Mutating a minibinder against acetylglutamate kinase

The target is acetylglutamate kinase from Bacteroidota, an enzyme of arginine biosynthesis, and the sequence used may cover just one domain of it. Its site combines glycine-rich loops with the adjoining strands and helices, and presents charged side chains alongside nonpolar ones. Every structure here is computed, and every gain, loss or tie is an estimate, not a measurement.

Target sequence: MKKLTIVKVGGKVIDEASALNAFLKSFSTLEGEKILIHGGGKIASDFGKKLGVEPKMIDGRRITDAETIDLVTMVYGGLVSKRIVSKLQALKVNAIGLTGADANVIPATKRPIGAIDYGFVGDVKPENINTEILKKLIDSGLIPVLAPLTHDGEGHMLNTNADTIAASVAAALAQQFEVKLIYCFEQPGVLSDFENKLVISEIKRAEVAGLKESGVINEGMLPKMDCALLALTHGAKSVRIGSFENLSALANDQSGTLISN

Starting binder, 76 residues: MKDYFKIFYDNEVVYIYAKSKNKKILKLLKEFAKKLGLPFTDGTIMGSILRDFTESEIKLAKKIQKEIGNKEEIVL

Predicted structure:
Amino acid sequence: MKKLTIVKVGGKVIDEASALNAFLKSFSTLEGEKILIHGGGKIASDFGKKLGVEPKMIDGRRITDAETIDLVTMVYGGLVSKRIVSKLQALKVNAIGLTGADANVIPATKRPIGAIDYGFVGDVKPENINTEILKKLIDSGLIPVLAPLTHDGEGHMLNTNADTIAASVAAALAQQFEVKLIYCFEQPGVLSDFENKLVISEIKRAEVAGLKESGVINEGMLPKMDCALLALTHGAKSVRIGSFENLSALANDQSGTLISN
Amino acid sequence: MKDYFKIFYDNEVVYIYAKSKNKKILKLLKEFAKKLGLPFTDGTIMGSILRDFTESEIKLAKKIQKEIGNKEEIVL
């Protein structure tokens, strides 16, 4: 099977031009087939203020109402996606920017209304991802750049967690590719010792509960761990978490935290 | 180690990393951790939350950043 590197990036990289330029230069040097998934950053909130789109919060959590889904579609699927694509083209990487709606690549279902109605938020299943079109794009020499947006097949765009998209795409393509999944954020990995910046080299599935009890992993990190384990369960070769500044080392198994069964 | 205060946002998660030995800053960090519902152990916050900060949390974060004097740290 061909090797495929799937990289998810967000946060500071999306919001800061110098960080984005440096990250994309590193991404362009990765050998072989690759996919980039990006988060939305804070740009959508800034544009929301300028456009008079009021943020809606229930119990401290953001709601994606009709105005908000239009806003994030313009920002994530337009501005951020095409900014990344144009910069990659300047680096001679033949990128194609896609939402999950484009070529029906990532269909989703609107999250059911439970205690909270999150609005236009999508849930993704790996078996529903259209891997045939992704493979055709890759085989044509294109580098997919996936925005954190999906669709319900009923004409509605859905805001969808970028870590979930990355894990689901990795899970879906693991049957056709030898997949490495890399989650980039602003720490060199999962830290066991903050004062000395000591990175845990490997976290096994069985260790996650103990790390939660000790406080090394807390509520905000658990969804990212769940995503990593989902990808591994579906046959991804490896999942790593580390610094967006160390992408080449992460891709070469020389940095970050390896997540394993 | 120097006083440290870094807050960053990734994929709807807010990550908080802070440490100090300074008594004034320690009082502020203890209050901050309590507001966030995060552990505060040995002068350290190492945590994450699945929500945005409230206005009072933002004000306290800005106060901590000013007291530490490290403008290289990003505060939400």

The binder meets the site mainly through its strands and the loops beside them. Each step mutates the running best and is compared with it.

Consider D52G, which is predicted to leave binding about where it was. The binder's loop residue Asp52 touches target Met57 and forms a salt bridge with Arg62. Glycine gives these up and makes a backbone-to-backbone hydrogen bond with target Gly60, which may compensate. The starting design remains the running best.

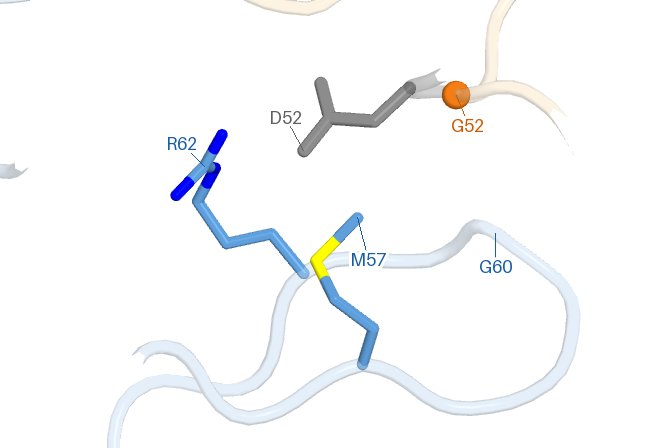
D52G beside target Met57, Gly60 and Arg62, with the old side chain in gray, the new in orange and target residues in blue. Here and below, any dashes link polar atoms that lie close in one sampled model; a bond that most other predictions lack is treated as absent in the text.

What N11D+Y15W+P39K does, in the model, is boost binding greatly. In a binder loop, Asn11 hydrogen bonds to target Asn161, Ala162 and Asp163; Asp11 instead forms a salt bridge with Lys8, though it sits near the like charge of Asp163. On the second strand, Tyr15 touches target Phe185, while the larger tryptophan also covers Gly220 and Met221. Loop residue Pro39 has no steady contact, but lysine hydrogen bonds to the backbone of target Ser214. Any of these could contribute, and all three mutations are carried forward.

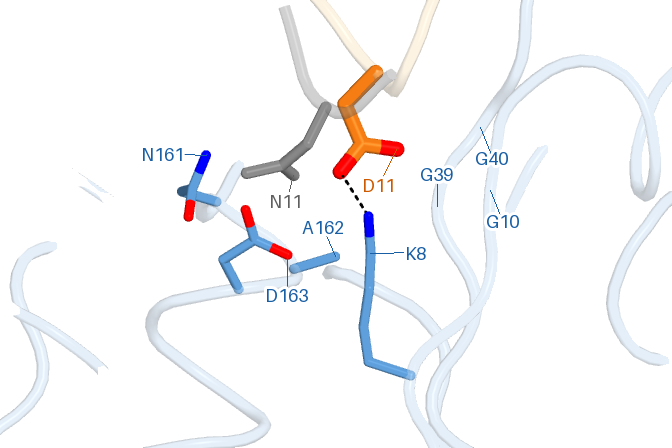
N11D with target Lys8, Asn161, Ala162 and Asp163.

V75D is expected to weaken binding. Val75, near the binder's C terminus, rests against target Lys42, and aspartate keeps that contact and adds a salt bridge. The contacts do not explain the loss, though an exposed ion pair often barely repays the cost of shedding water. Valine stays.

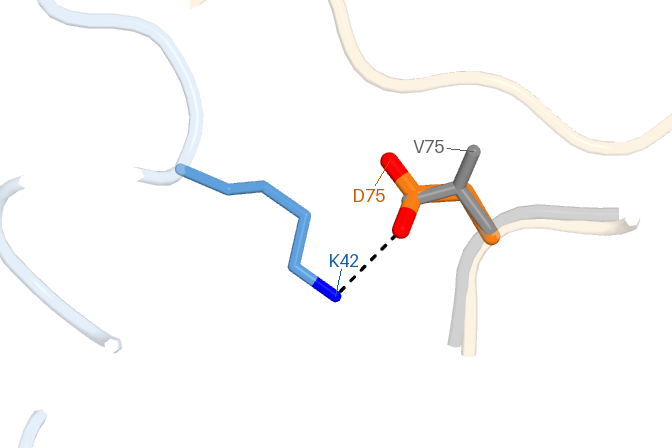
V75D next to target Lys42.

After D42N+M46N, the binder is predicted to bind more tightly. Binder position 42, in a loop, has no steady target contact with either side chain. On the third strand, Met46 leans on target Leu191, whereas Asn46 touches Phe194 and hydrogen bonds to Asn218 and the backbone of Gly215 and Val216. A small amide plausibly suits this exposed loop backbone, although this step cannot separate the two mutations. The pair joins the running best.

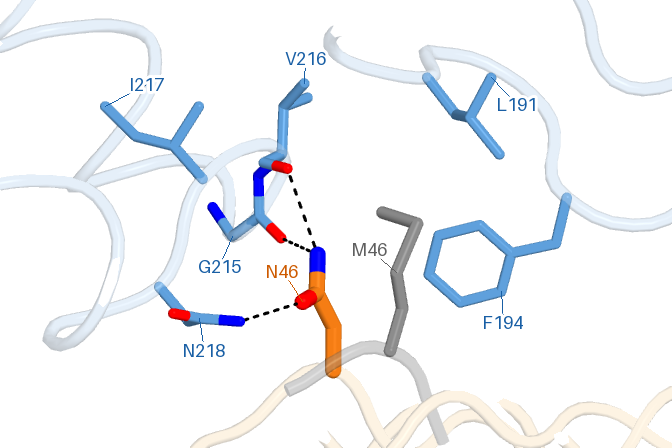
M46N among target Leu191, Phe194, Gly215, Val216 and Asn218.

Consider N46K, which worsens predicted binding sharply. Lysine loses the asparagine's hydrogen bonds and only grazes target Gly215 and Asn218, and neighboring binder Gly47 loses its backbone bond to Asn218. A long, flexible, charged side chain appears a poor substitute for the compact amide, so Asn46 is kept.

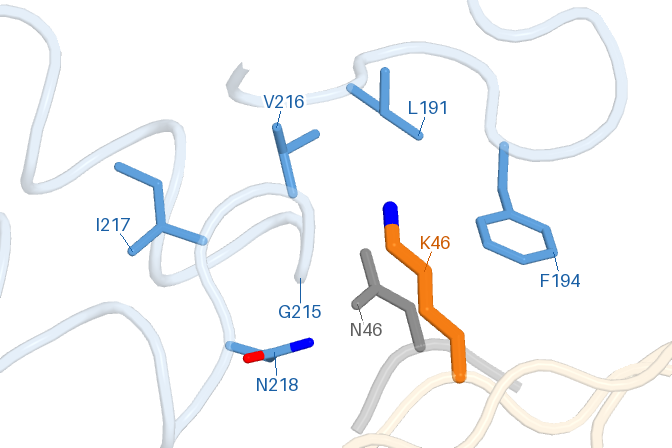
N46K with target Gly215, Val216 and Asn218.

What N46Q does is reduce computed binding. Glutamine still touches target Phe194, but it hydrogen bonds to the backbone of Leu191 instead of Gly215, Val216 and Asn218. The amide is the same and only one carbon farther out, which suggests that reach matters as well as polarity. The running best is unchanged.

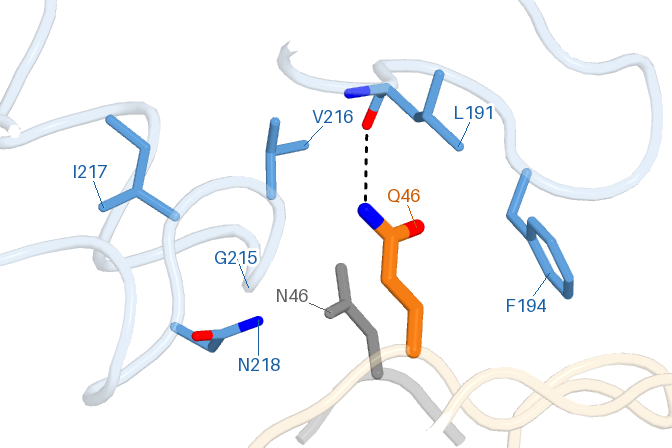
N46Q with target Leu191, Phe194, Gly215, Val216 and Asn218.

D10E+S48E is expected to weaken binding severely. In the running best, Asp10 on the first strand forms salt bridges with target Lys8 and Lys224, and Ser48 on the third hydrogen bonds to the backbone of Gly220. The mutant cannot be placed reliably on the target, so its contacts are unknown. Longer side chains may crowd either spot, but neither mutation can be blamed alone, and both are dropped.

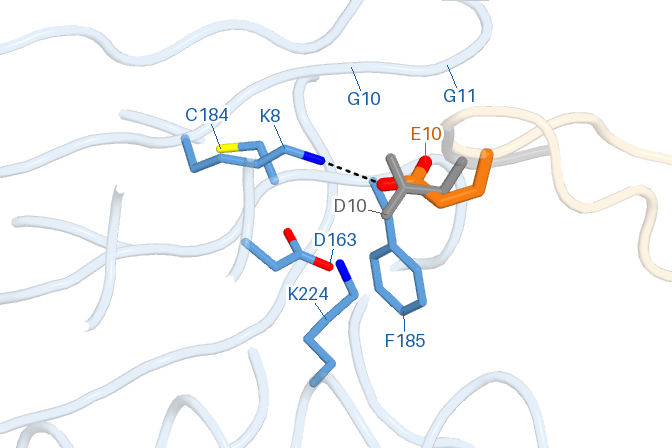
D10E with target Lys8, Asp163 and Lys224.

After K6L+Y9M+T44I, the model has the binder holding on more loosely. On the first strand, Leu6 trades the lysine's hydrogen bond to the backbone of target Glu186 for contact with Phe194. Met9 keeps the tyrosine's contact with target Lys42 but loses Gly11, Gly41 and a hydrogen bond to Asp15. On the third strand, Ile44 lacks the threonine's contact with Phe194. Removing polar groups may cost more than the new nonpolar contact returns, and the set is discarded.

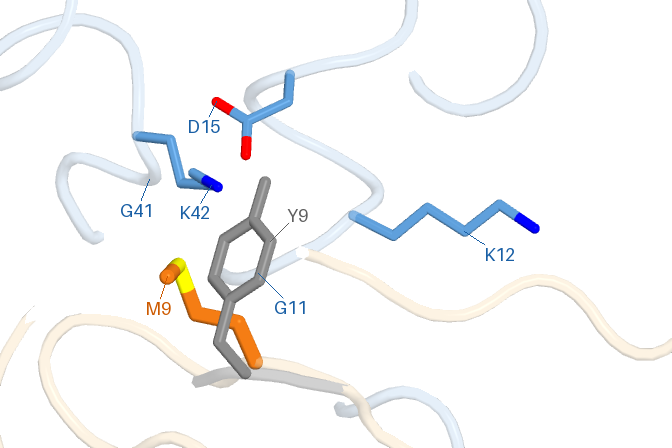
Y9M with target Gly11, Asp15, Gly41 and Lys42.

Consider N46L, which makes predicted binding much worse. Leucine is close to asparagine in size, but its side chain cannot hydrogen bond, and it merely brushes target Leu191, Phe194, Gly215 and Asn218. Together with the glutamine result, this implies that the position needs both the right length and a polar tip. Asn46 stays.

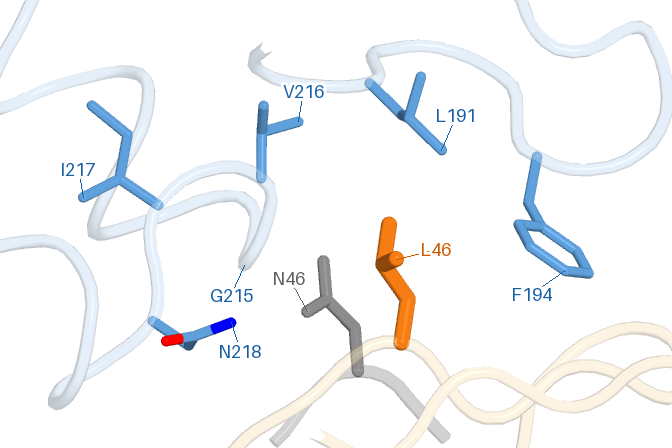
N46L with target Leu191, Phe194, Gly215 and Asn218.

What K6N+D10Y+E73Y does, by prediction, is cut binding drastically. It removes the charges of binder Lys6, which bonds to the backbone of target Glu186, of Asp10, which pairs with Lys8 and Lys224, and of loop residue Glu73, which pairs with Lys12. No dependable bound structure emerges. A bulky, neutral ring at position 10 is a plausible cause but is not tested alone, and none of the mutations is kept.

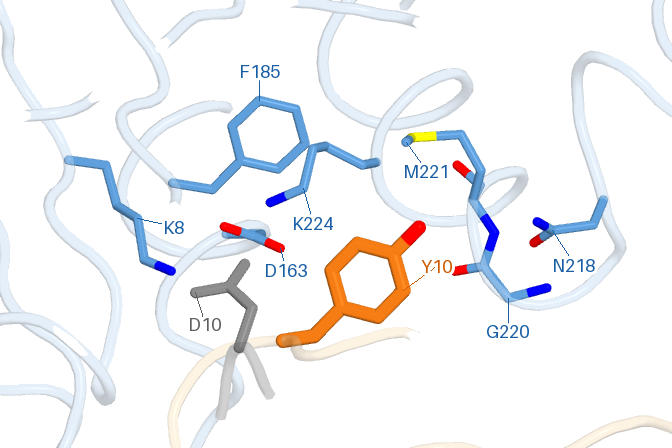
D10Y with target Lys8, Asp163, Phe185 and Lys224.

Y4K is expected to weaken binding. Tyr4, on the binder's first strand, lies against target Phe194 and hydrogen bonds to Gln187. Lysine does neither and makes only slight contact with Glu195, despite their opposite charges. The ring and its hydroxyl seem the better match here, so tyrosine is retained.

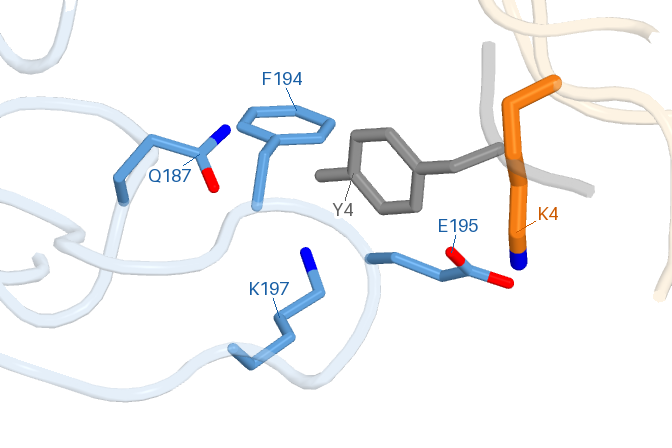
Y4K with target Gln187, Phe194 and Glu195.

After F8Y+L50T+E73D, modelled binding is far looser. Phe8, on the binder's first strand, spans target Phe185, Glu186 and Gln187, and tyrosine loses the Phe185 contact. Loop residue 50 touches target Gly60 as either leucine or threonine. The shorter Asp73 loses the glutamate's salt bridge to target Lys12, and binder Asn46 also loses its bond to Val216. The damage cannot be apportioned, but even conservative swaps can add up to a large predicted loss. The set is dropped.

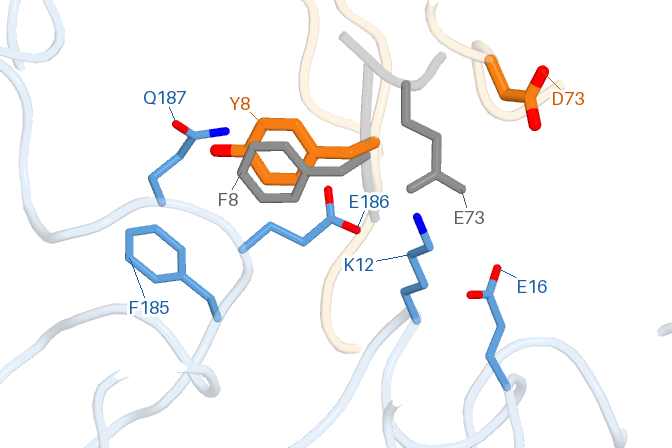
F8Y and E73D with target Lys12, Phe185, Glu186 and Gln187.

Consider T44S+N46L+E72K, which greatly worsens predicted binding and leaves the binder's placement uncertain. Serine trims the threonine that touches target Phe194, leucine again removes the amide at 46, and lysine reverses the charge of binder loop residue Glu72, the partner of target Lys197. N46L is very costly by itself, so this says little about the other two. Nothing carries forward.

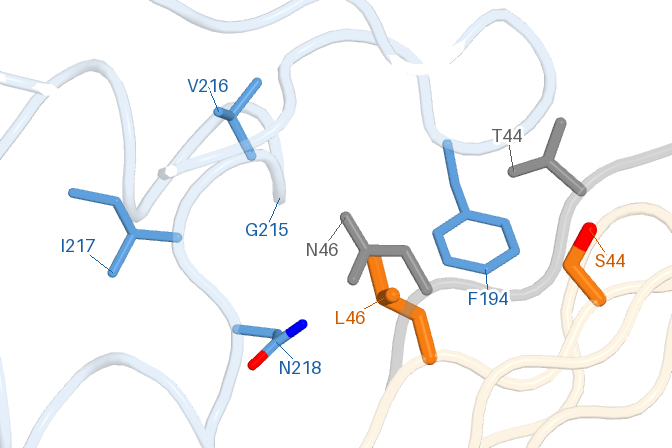
N46L and T44S with target Phe194, Gly215, Val216 and Asn218.

What D11S+N46V+S48Y does is reduce computed binding steeply, again without a trustworthy complex. Serine removes the charge that pairs with target Lys8, valine removes the amide that bonds to the loop from Gly215 to Asn218, and tyrosine puts a large ring where serine bonds to the Gly220 backbone. Any of these could be responsible, and the running best stands.

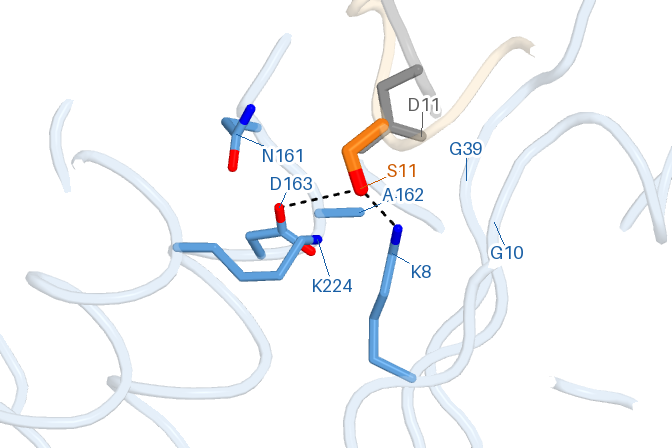
D11S with target Lys8, Asn161 and Asp163.

L50F is expected to improve binding. The binder's Leu50 touches target Gly60, while phenylalanine lies against Glu219, perhaps offering a broader face to the nonpolar part of that side chain. Elsewhere, binder Lys6 exchanges its hydrogen bond to the Glu186 backbone for a salt bridge with that residue, and Glu12 gains a hydrogen bond to target Asn161, so the benefit may be partly indirect. This becomes the running best.

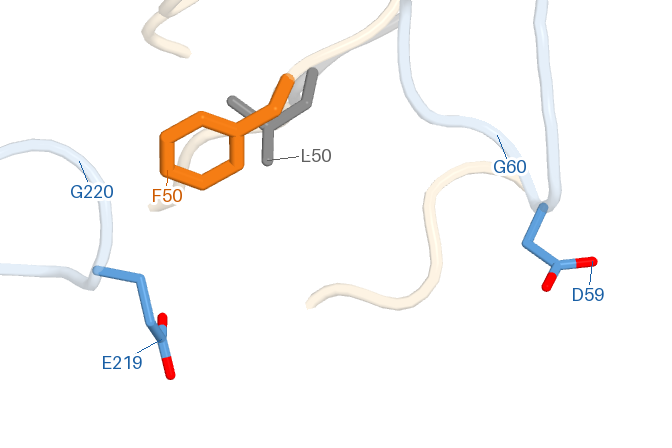
L50F with target Gly60 and Glu219.

After V75D, now on the Phe50 design, the binder is predicted to bind much as before. This time the aspartate leaves target Lys42 and sits near the like charge of Glu186. The contacts do not show why a previously costly mutation is now tolerated, but it helps in neither setting, and Val75 stays.

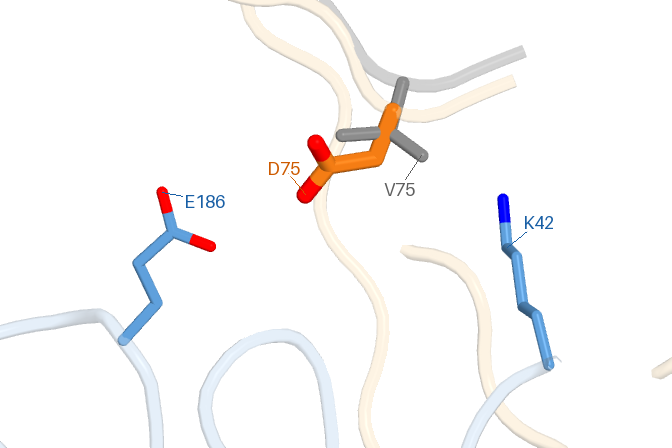
V75D with target Lys42 and Glu186.

Consider I16V+F32L+V75D, which leaves predicted binding essentially alone. Binder positions 16, on the second strand, and 32, in a helix, have no steady target contact before or after. Asp75 again gives up target Lys42 and lies near Glu16 and Glu186. Since V75D alone is neutral on this design, the two smaller side chains appear tolerated together, but the set is not adopted.

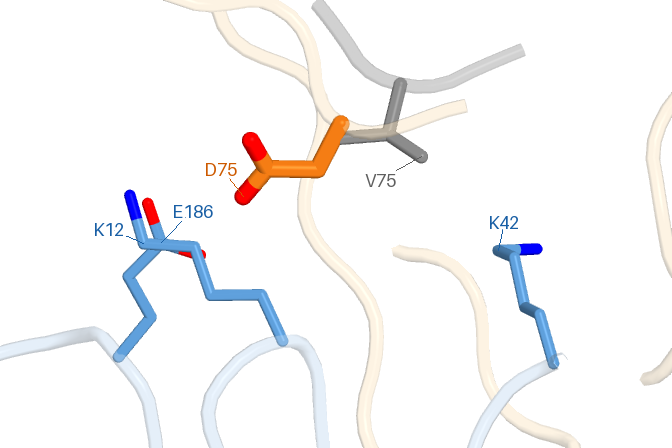
V75D with target Lys12, Lys42 and Glu186.

The best design overall carries N11D+Y15W+P39K+D42N+M46N+L50F. It is predicted to bind far better than the start, and its interface is modelled with confidence.

Final binder: MKDYFKIFYDDEVVWIYAKSKNKKILKLLKEFAKKLGLKFTNGTINGSIFRDFTESEIKLAKKIQKEIGNKEEIVL

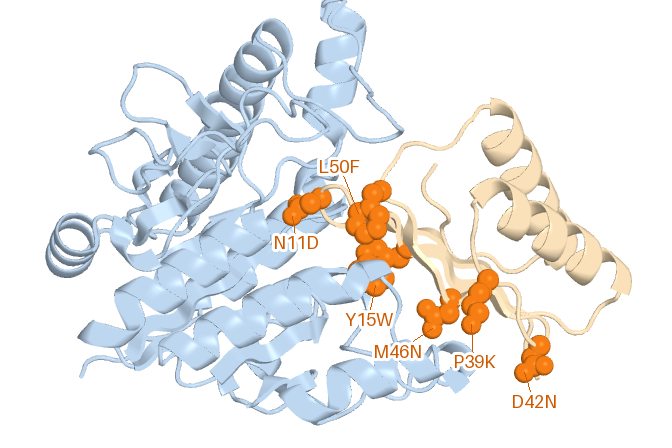
The final complex, with the target in pale blue, the binder in pale orange and side chains that differ from the start as orange spheres.

For this target, the predictions most clearly favor asparagine at binder position 46, where a short amide bonds to target Gly215, Val216 and Asn218; glutamine, lysine and leucine all do worse. Single mutations also support tyrosine over lysine at 4, against target Phe194, and phenylalanine over leucine at 50, against Glu219.

The other preferences rest on combined mutations and are less certain. The predictions favor aspartates at binder positions 10 and 11 facing target Lys8, with Asp10 also reaching Lys224, and a small serine at 48 beside Gly220. They favor binder Phe8 on target Phe185, Trp15 over Gly220 and Met221, Tyr9 bonding to Asp15, and Lys6 and Glu73 paired with Glu186 and Lys12. They argue against lengthening or enlarging side chains at 10 and 48, stripping polar groups from the first strand, and counting on any salt bridge to help: aspartate at 75 brings no predicted gain, and the one at 52 can go without predicted loss.